The target was the uncharacterized 12.7 kDa protein in the lys 3' region of Haemophilus phage HP1.

Target sequence: MEKLYLDLLITGEDITLDSGNQPLICDNRISIAQDIKHAILESGLATQLIAERSRILRRDIILQMVLLVEEDVRLIPGTVSISEERLGQLFITAETYEFGRLDELELRLNE

Starting antibody Fv: VH: QVQLVQSGAEVKKPGSSVKVSCKASGGTFTSRPFHWVRQAPGQGLEWIGRIWPISDVTNYNQKFKGRATITADKSTSTAYMELSSLRSEDTAVYYCARELNIRVRAFAYWGQGTLVTVSS VL: QIQLTQSPSSLSASVGDRVTITCSASSSINLIYWYQQKPGKAPKAWIYYTSNLQSGVPSRFSGSGSGTDYTLTISSLQPEDFATYYCQQYSYDSVTFGGGTKVEIK

Predicted complex (target, then binder):
Amino acid sequence: MEKLYLDLLITGEDITLDSGNQPLICDNRISIAQDIKHAILESGLATQLIAERSRILRRDIILQMVLLVEEDVRLIPGTVSISEERLGQLFITAETYEFGRLDELELRLNE
Amino acid sequence: QVQLVQSGAEVKKPGSSVKVSCKASGGTFTSRPFHWVRQAPGQGLEWIGRIWPISDVTNYNQKFKGRATITADKSTSTAYMELSSLRSEDTAVYYCARELNIRVRAFAYWGQGTLVTVSS
Amino acid sequence: QIQLTQSPSSLSASVGDRVTITCSASSSINLIYWYQQKPGKAPKAWIYYTSNLQSGVPSRFSGSGSGTDYTLTISSLQPEDFATYYCQQYSYDSVTFGGGTKVEIK
């Protein structure tokens, strides 16, 4: 989990990796997507999901992830969707007020 | 307008426990954690730990692991921090704090502080 | 767990001076935050993500750095800047504060 968190901090056009003379860190689809992934990891819900074997309880944890993500005021309410295609492989979609629909986010918890 | 109101000052004897409360108000729906930070007289800031109310997941500064217990009651929007086996060096102002939002994560909201005095 | 070392622990300077405070991390980090605290009051968030000023923070404050070495600079010290400044890092499962730098006006 810590390794996945650190890898997310250093990949892509992440504003957390741009340490140059950038006086403002602007919201964009990439920064919002990273914030979503970080929140899921920091909250411990991803760890709970990995440890949970009950199909019903896994669905409850995923619902908690949706509720967590939907508190982000940059997102249009009701547009957050999280699905588990395979055990530990999550796909997240959402729409933003300012930047349109996010590209589908993949979170691989078993890697 | 997130506001954090903490319980009042306490005087405790060594070996006892203290439980400090932090009630959040201001009408924000936030999944961000409650943090606990202390400051001994004339000293710097020391993070004790945090709780995510949505998951009940806690993380502790290793220094306090085994003595600190952080809990939350979502129905009353209140977080608690309990510190056991008190010593004189635990005399400090105890703060609860919350992050501005998911993006910034700076501790923007602080309670007024709770002075805990541990003396014989 | 990452440790933050602030330098100096205290300093005295005159109004109008340029003041630089450093924060060194025990290992490389990506995110640094700064707080201002006046005596008897809770800390205030001051700078986030290394270089971004919180709302209401005067433009004479700036932050910079990368890796293990970060700075807060006050370009022209004012009487209201008399305070203690703390750096902070926020990791996956922990938060660490620096020891603080007390700024006193001569």

All structures and binding outcomes described here were computed, and would have to be confirmed by experiment.

The first mutant was H:I102R + H:R103K + L:Y92F (H: and L: mark the heavy and light chains, target residues have no prefix, and each chain is numbered sequentially). In the starting design, the initial reference, H:Ile102 touched Asp35 and Ala39, H:Arg103 formed a salt bridge with Asp27, and L:Tyr92 lay against Met1, Glu2, Tyr5 and Leu41. The mutant was a poorer predicted binder. H:Arg102 paired with Asp72, and H:Lys103 with Asp14 and Asp35, but the antibody shifted and H:Trp52 lost Leu68 and its hydrogen bond to the Glu42 backbone. These losses may have outweighed the new salt bridges.

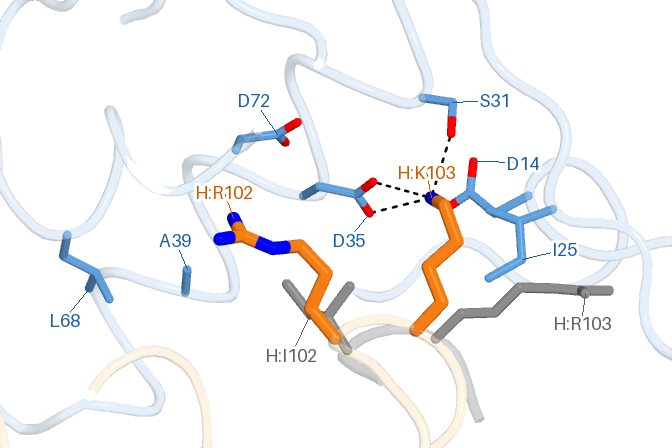
H:R103K and H:I102R near Asp14, Asp35 and Asp72, with the old binder overlaid on the new pose, old side chains in gray, new ones in orange and target residues in blue. Throughout, dashed lines are the polar contacts of just the one model drawn; the text counts only contacts that most of the models share.

H:I102R + H:R103K replaced the same neighbors of Asp35, Ala39 and Asp27 while retaining L:Tyr92. It underperformed severely in silico and could not be placed reliably on the target. Since only L:Y92F separated it from the first mutant, phenylalanine appeared preferable in this background.

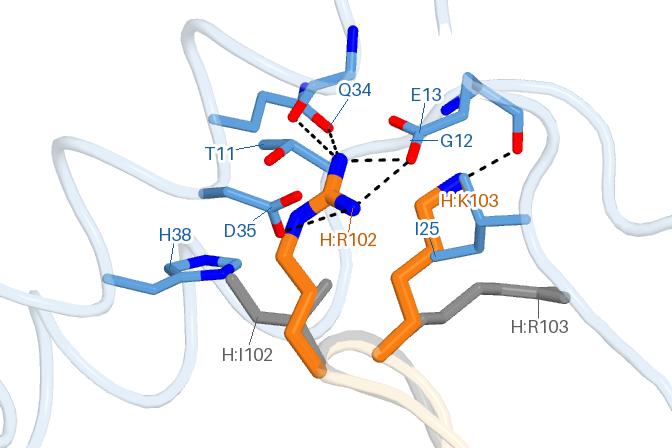
H:I102R + H:R103K near Ile25, Ser31 and Asp35, with the old binder overlaid on the new pose.

In H:T30I + H:S31T + H:V57N, the original H:Thr30 grazed Glu71, H:Ser31 hydrogen-bonded to it, and H:Val57 rested on Ser43 and Gly44. The combination was computed to be favorable and became the reference. H:Thr31 gave up the hydrogen bonds but packed against Leu67, Leu68 and Glu71, while H:Ile30 brushed Leu67 and H:Asn57 kept the valine's partners. Threonine's extra methyl group plausibly suited the two helical leucines, although this mutant alone could not apportion the gain.

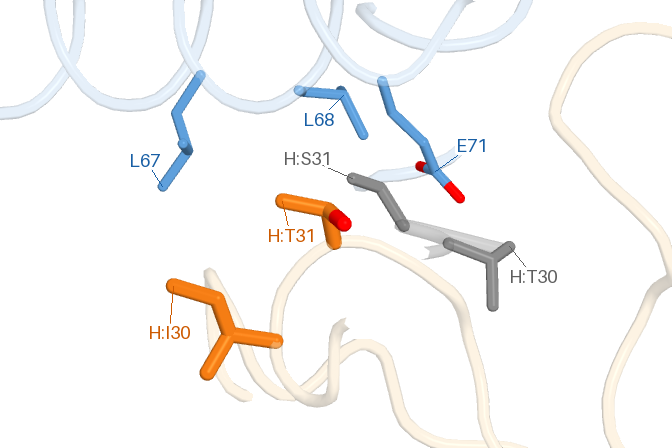
H:S31T and H:T30I beside Leu67, Leu68 and Glu71.

H:T31Y + L:N30Y exchanged that threonine on Leu67, Leu68 and Glu71, together with an asparagine lacking a steady partner. The result was expected to be a weaker binder. H:Tyr31 kept the same neighbors and L:Tyr30 reached Ile10, Pro23 and Leu24, but H:Ser55 left Leu45. Accommodating two rings may have disturbed the fit elsewhere.

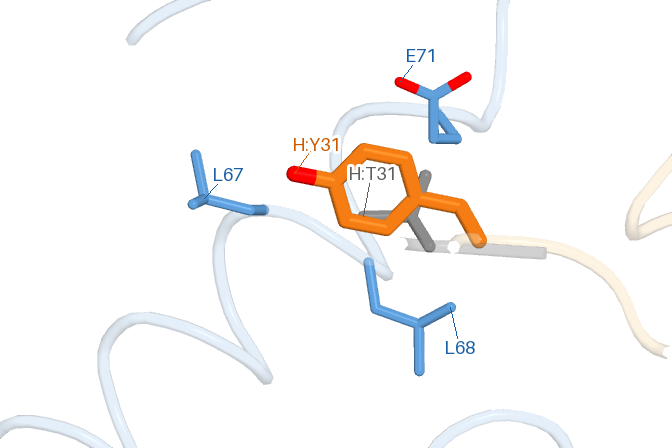
H:T31Y beside Leu67, Leu68 and Glu71.

Of the residues replaced in H:W52T + L:N30E + L:Y33R, only H:Trp52 had steady contacts, with Glu42, Ser43 and Leu68. This mutant underperformed in silico. H:Thr52 reached only Ser43, neither light-chain residue engaged, and H:Arg105 lost its salt bridge to Glu42. A small side chain probably could not span the surface covered by the indole.

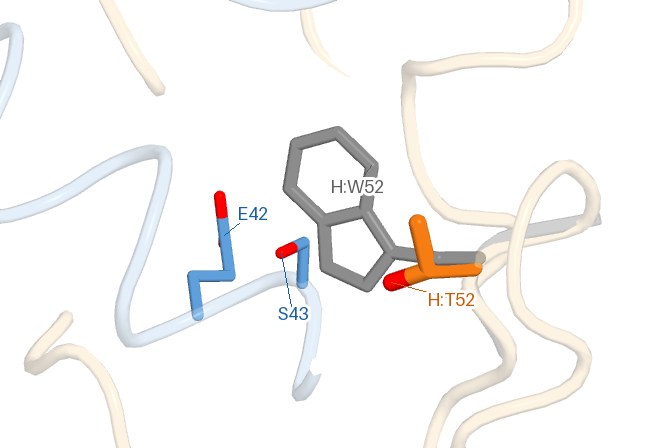
H:W52T near Glu42 and Ser43, with the old binder superimposed on the new pose.

H:I54V + L:N30K shortened an isoleucine that touched Leu45, Gln64 and Leu68, and put a charge on the unengaged L:Asn30. The pair was computed to be unfavorable. H:Val54 retained only Gln64, while L:Lys30 met Ile10. Losing both leucines suggested that valine was too short for this hydrophobic patch.

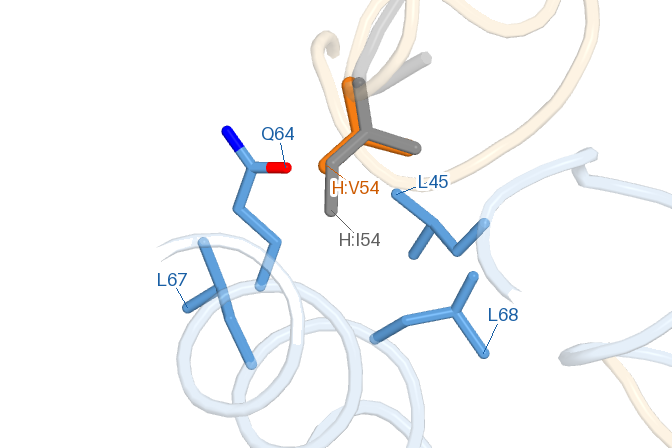
H:I54V among Leu45, Gln64, Leu67 and Leu68.

H:R103K alone altered a residue lying against the like-charged Arg74. Predicted binding was essentially unchanged, and the reference was kept. Lysine also lay against Arg74, presumably leaving the repulsion much as it was.

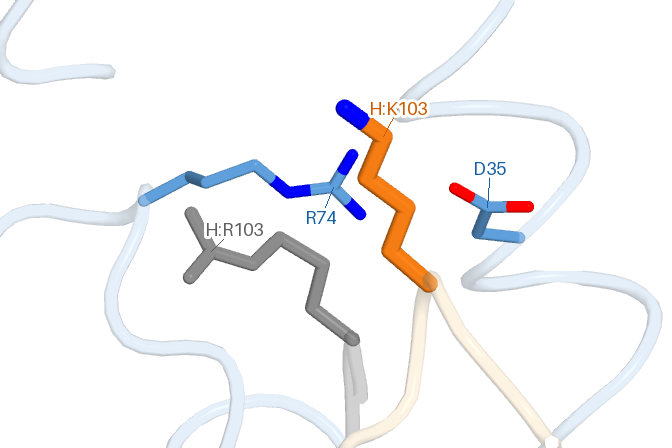
H:R103K near Asp35 and Arg74.

H:I54L + L:L31Y changed the branching of the side chain on Leu45, Gln64 and Leu68, and replaced a leucine with no steady contact. It was a much poorer predicted binder. H:Leu54 kept only Leu68, which H:Thr31 lost, while L:Tyr31 gained Gln22 and Ile25. As with valine, isoleucine's shape seemed to matter beyond its hydrophobicity, though neither substitution was tested alone.

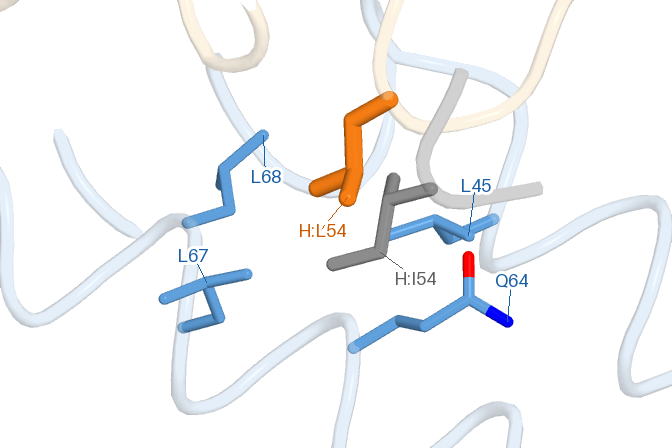
H:I54L among Leu45, Gln64, Leu67 and Leu68.

The single mutation H:I102R placed a cation where isoleucine touched Asp35, Ala39 and Asp72. It was computed to be roughly neutral and was not adopted. The arginine formed a salt bridge with Glu71 and a hydrogen bond to the Leu68 backbone, while H:Arg103 came away from Arg74. The contacts did not explain why these new bonds brought no gain.

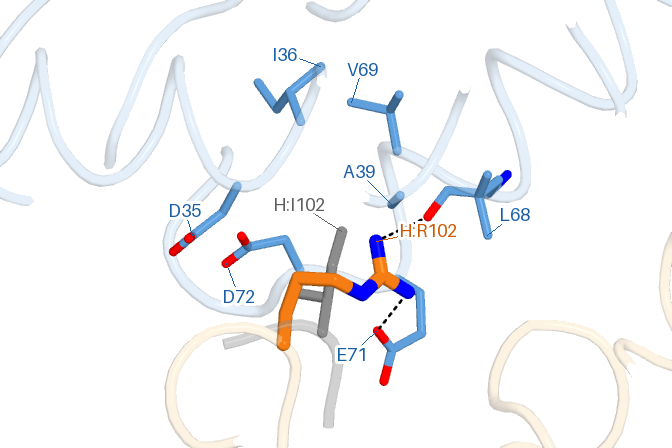
H:I102R near Ala39, Leu68, Glu71 and Asp72.

H:T31E + L:L31H replaced the threonine covering Leu67, Leu68 and Glu71, along with the free L:Leu31. Weaker binding was predicted. H:Glu31 touched only Glu71, and L:His31 found no stable partner. A carboxylate was probably ill suited to two leucines and another acid.

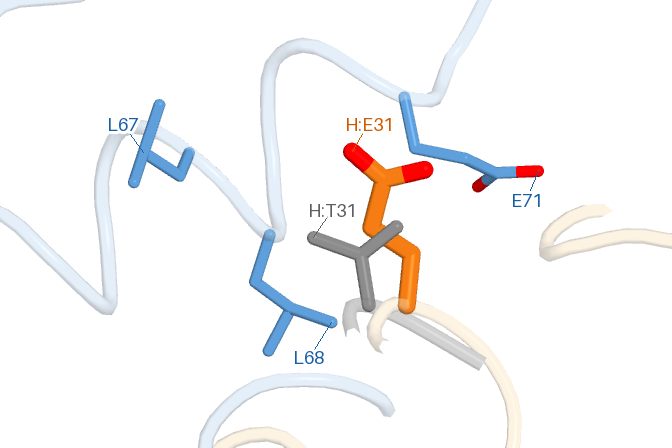
H:T31E beside Leu67, Leu68 and Glu71.

H:T31S + H:A106S + L:N30E returned the same threonine to serine and changed two residues without steady contacts. In silico, it underperformed the reference. H:Ser31 regained a hydrogen bond to Glu71 but lost both leucines, H:Ser106 stayed unengaged, and L:Glu30 only skimmed Leu4 and Tyr5. This was consistent with the methyl group's packing being worth more than the hydrogen bond.

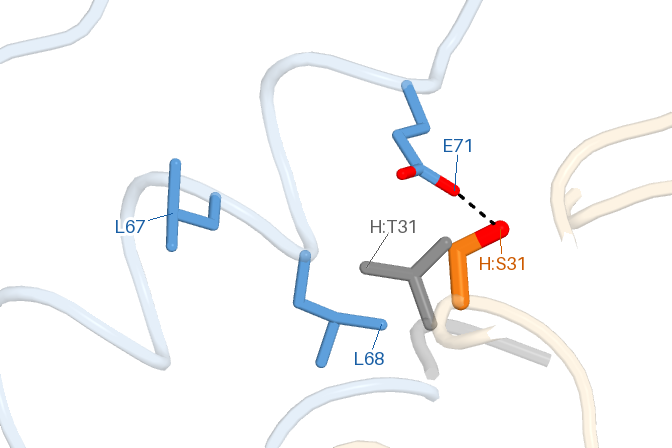
H:T31S beside Leu67, Leu68 and Glu71.

H:T31Y + H:I54T + L:Y92L altered two heavy-chain residues on the patch around Leu68, and a tyrosine touching Tyr5, Leu41 and Glu42. The combination was computed to be strongly unfavorable. No dependable binding geometry emerged, so disruption of several packing sites at once remained only a possible cause.

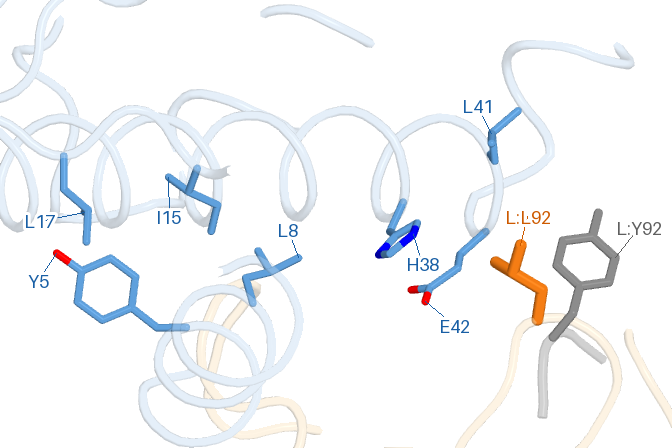
L:Y92L near Tyr5, His38, Leu41 and Glu42.

H:R32Y replaced an arginine that had no steady contact in the reference. The mutant performed about equally in silico and was set aside. H:Tyr32 leaned on Glu71 and L:Tyr90 gained a hydrogen bond to Glu42, apparently with little net effect.

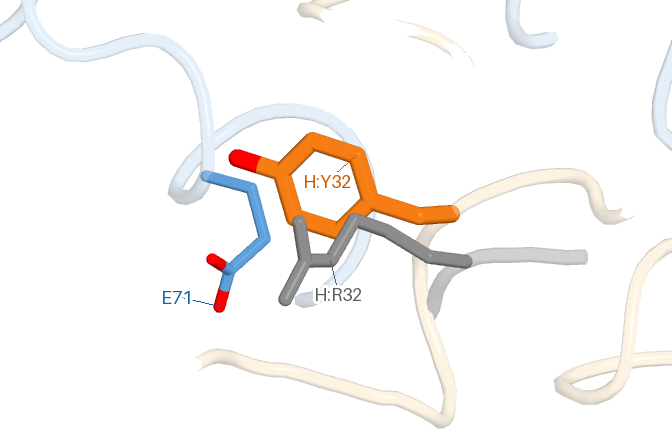
H:R32Y beside Glu71.

In H:T28H + H:I30V + H:I102W, the outgoing H:Thr28 and H:Ile30 lightly touched Glu71 and Leu67, respectively, while H:Ile102 contacted Asp35, Ala39 and Asp72. This mutant was expected to be a weaker binder. H:His28 hydrogen-bonded to Glu71, and H:Trp102 extended to Ile36, Val69, Glu71 and the Leu68 backbone. However, H:Val30 disengaged and H:Ser55 lost Leu45, so the added bulk may have displaced useful packing.

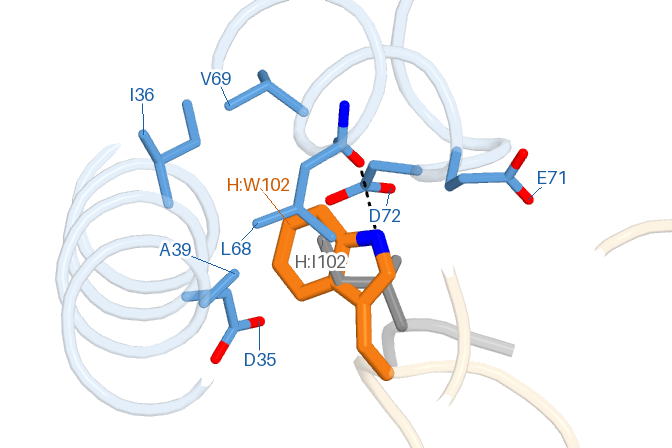
H:I102W among Asp35, Ile36, Ala39, Val69 and Asp72.

H:R103K + L:Y92F changed the arginine beside Arg74 and removed the hydroxyl from the ring on Tyr5, Leu41 and Glu42. It outperformed the reference in silico and replaced it. H:Lys103 still touched Arg74, but without the close approach of charges, and L:Phe92 retained Leu41 and Glu42. Because H:R103K alone had been neutral, the gain seemed to require phenylalanine, alone or with the lysine. The less polar ring may have suited Leu41 better.

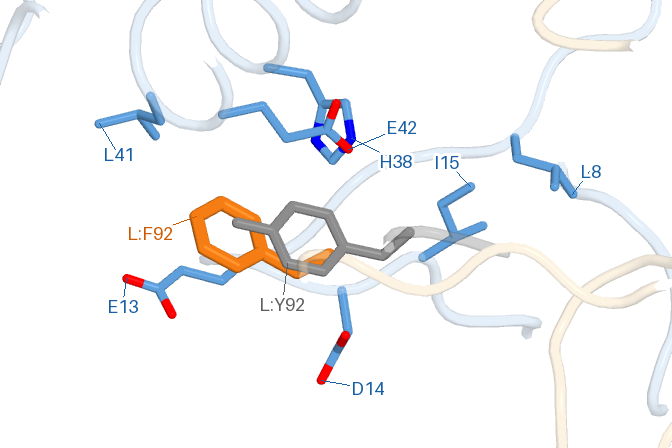
L:Y92F near His38, Leu41 and Glu42.

H:T28I replaced a threonine that now hydrogen-bonded to Glu71. Predicted binding stayed about level, and the mutation was not retained. Isoleucine touched Glu71 without that bond, while H:Arg32 gained a salt bridge to the same glutamate, possibly in compensation.

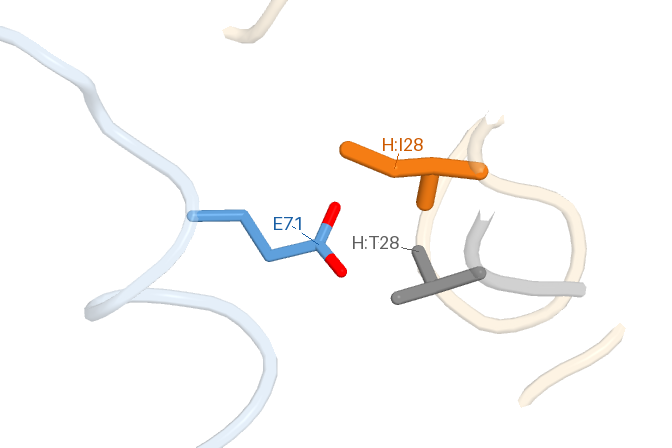
H:T28I beside Glu71.

H:S55L + H:N57Y + H:K103L exchanged three polar residues. H:Ser55 had hydrogen-bonded to the Ser43 backbone and, through its own backbone, to Gln48; H:Asn57 had bonded to the Glu42 backbone; and H:Lys103 had touched Arg74. The mutant was expected to be a far weaker binder, and its position on the target was uncertain. Bulkier residues at H:55 and H:57 may have prevented close hydrogen bonding to the target's main chain.

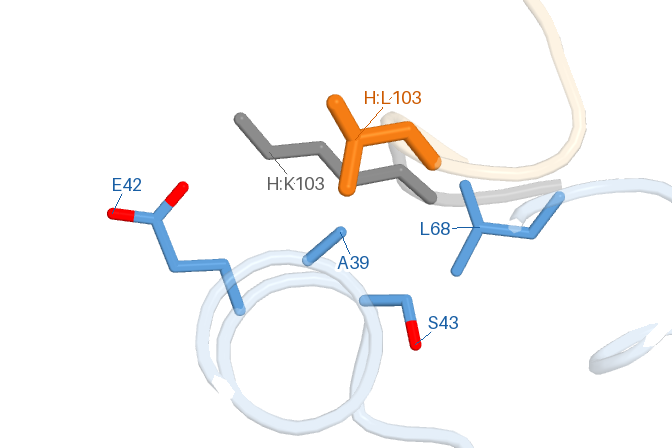
H:K103L with Ala39, Glu42, Ser43 and Leu68, the old binder overlaid on the new pose.

H:I102R was then made in the reference carrying H:Lys103 and L:Phe92, where isoleucine still touched Asp35, Ala39 and Asp72. It was a better predicted binder and became the reference. H:Arg102 lay along Ala39, Glu71 and Asp72 and hydrogen-bonded to the Leu68 backbone, while H:Arg32 gained a salt bridge with Glu71. A long cation plausibly suited this acidic region, but the earlier mutants containing it had brought no gain, so its value apparently depended on the surrounding sequence and pose.

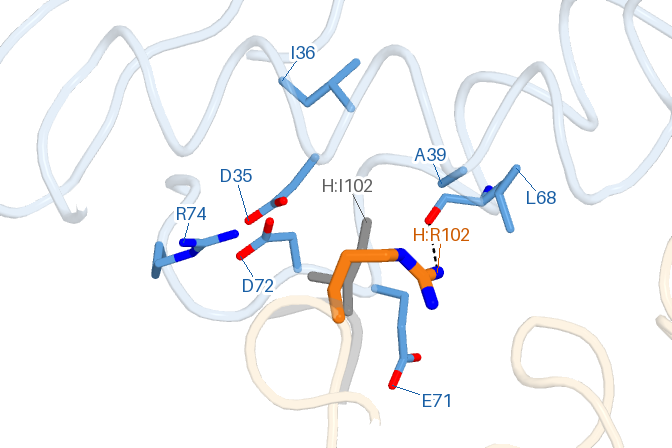
H:I102R near Ala39, Leu68, Glu71, Asp72 and Arg74.

H:R105Y + L:F92E replaced an arginine paired with Glu42 and the phenylalanine resting on Leu41. It underperformed by a wide margin in silico and yielded no trustworthy model of the complex. Removing a countercharge for Glu42 and bringing an acid toward Leu41 could each have contributed.

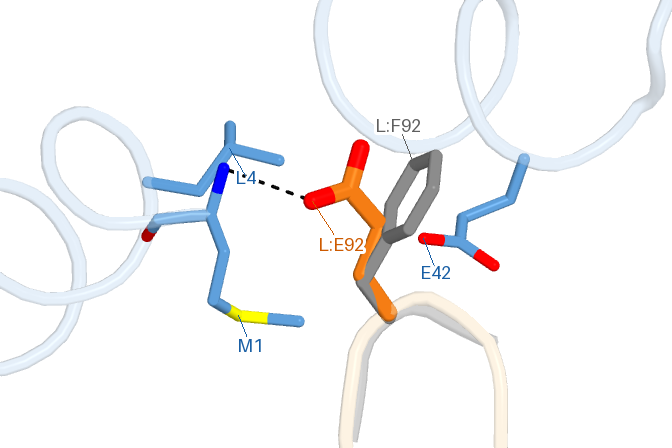
L:F92E near Met1, Leu4 and Glu42, with the old binder superimposed on the new pose.

The best design overall was H:T30I + H:S31T + H:V57N + H:I102R + H:R103K + L:Y92F, a far better predicted binder than the starting antibody, with a confidently modelled interface. It contained all three mutations of the first mutant, which had been computed to be unfavorable before H:30, H:31 and H:57 were changed.

Final sequence: VH: QVQLVQSGAEVKKPGSSVKVSCKASGGTFITRPFHWVRQAPGQGLEWIGRIWPISDNTNYNQKFKGRATITADKSTSTAYMELSSLRSEDTAVYYCARELNRKVRAFAYWGQGTLVTVSS VL: QIQLTQSPSSLSASVGDRVTITCSASSSINLIYWYQQKPGKAPKAWIYYTSNLQSGVPSRFSGSGSGTDYTLTISSLQPEDFATYYCQQYSFDSVTFGGGTKVEIK

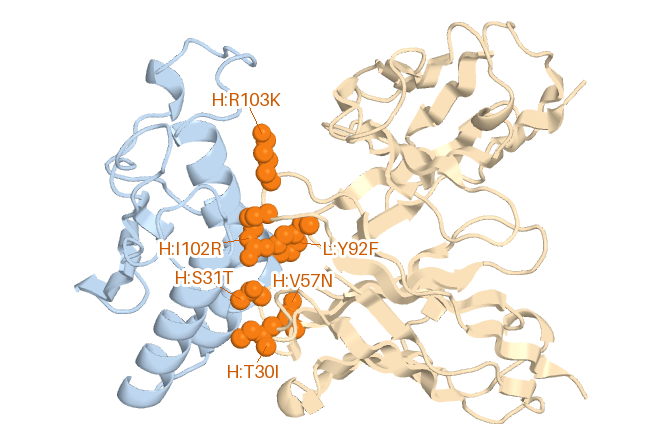
The whole final complex, with the target in pale blue, the binder in pale orange and side chains differing from the start as orange spheres.

Taken together, the predictions favored closely fitted packing on the target's helical leucines: threonine at H:31 against Leu67 and Leu68, isoleucine at H:54 against Leu45 and Gln64, tryptophan at H:52 spanning Glu42, Ser43 and Leu68, and phenylalanine at L:92 on Leu41. They also favored small polar residues at H:55 and H:57, able to bond to the backbone of Ser43 and Glu42. The acidic surface was best met by cations, with H:Arg50 and H:Arg105 pairing with Glu42, H:Arg32 with Glu71, and H:Arg102 lying along Glu71 and Asp72, the last helping only once the other changes, including lysine at H:103, were present.

The predictions disfavored mutants that put acids at H:31 or L:92, shrank H:52, reshaped H:54, enlarged H:55 and H:57, or removed the charge at H:105, although each of these changes was made alongside others. Extra contacts from L:30 and L:31 did not rescue predicted binding when the heavy chain lost part of its hold on the leucines.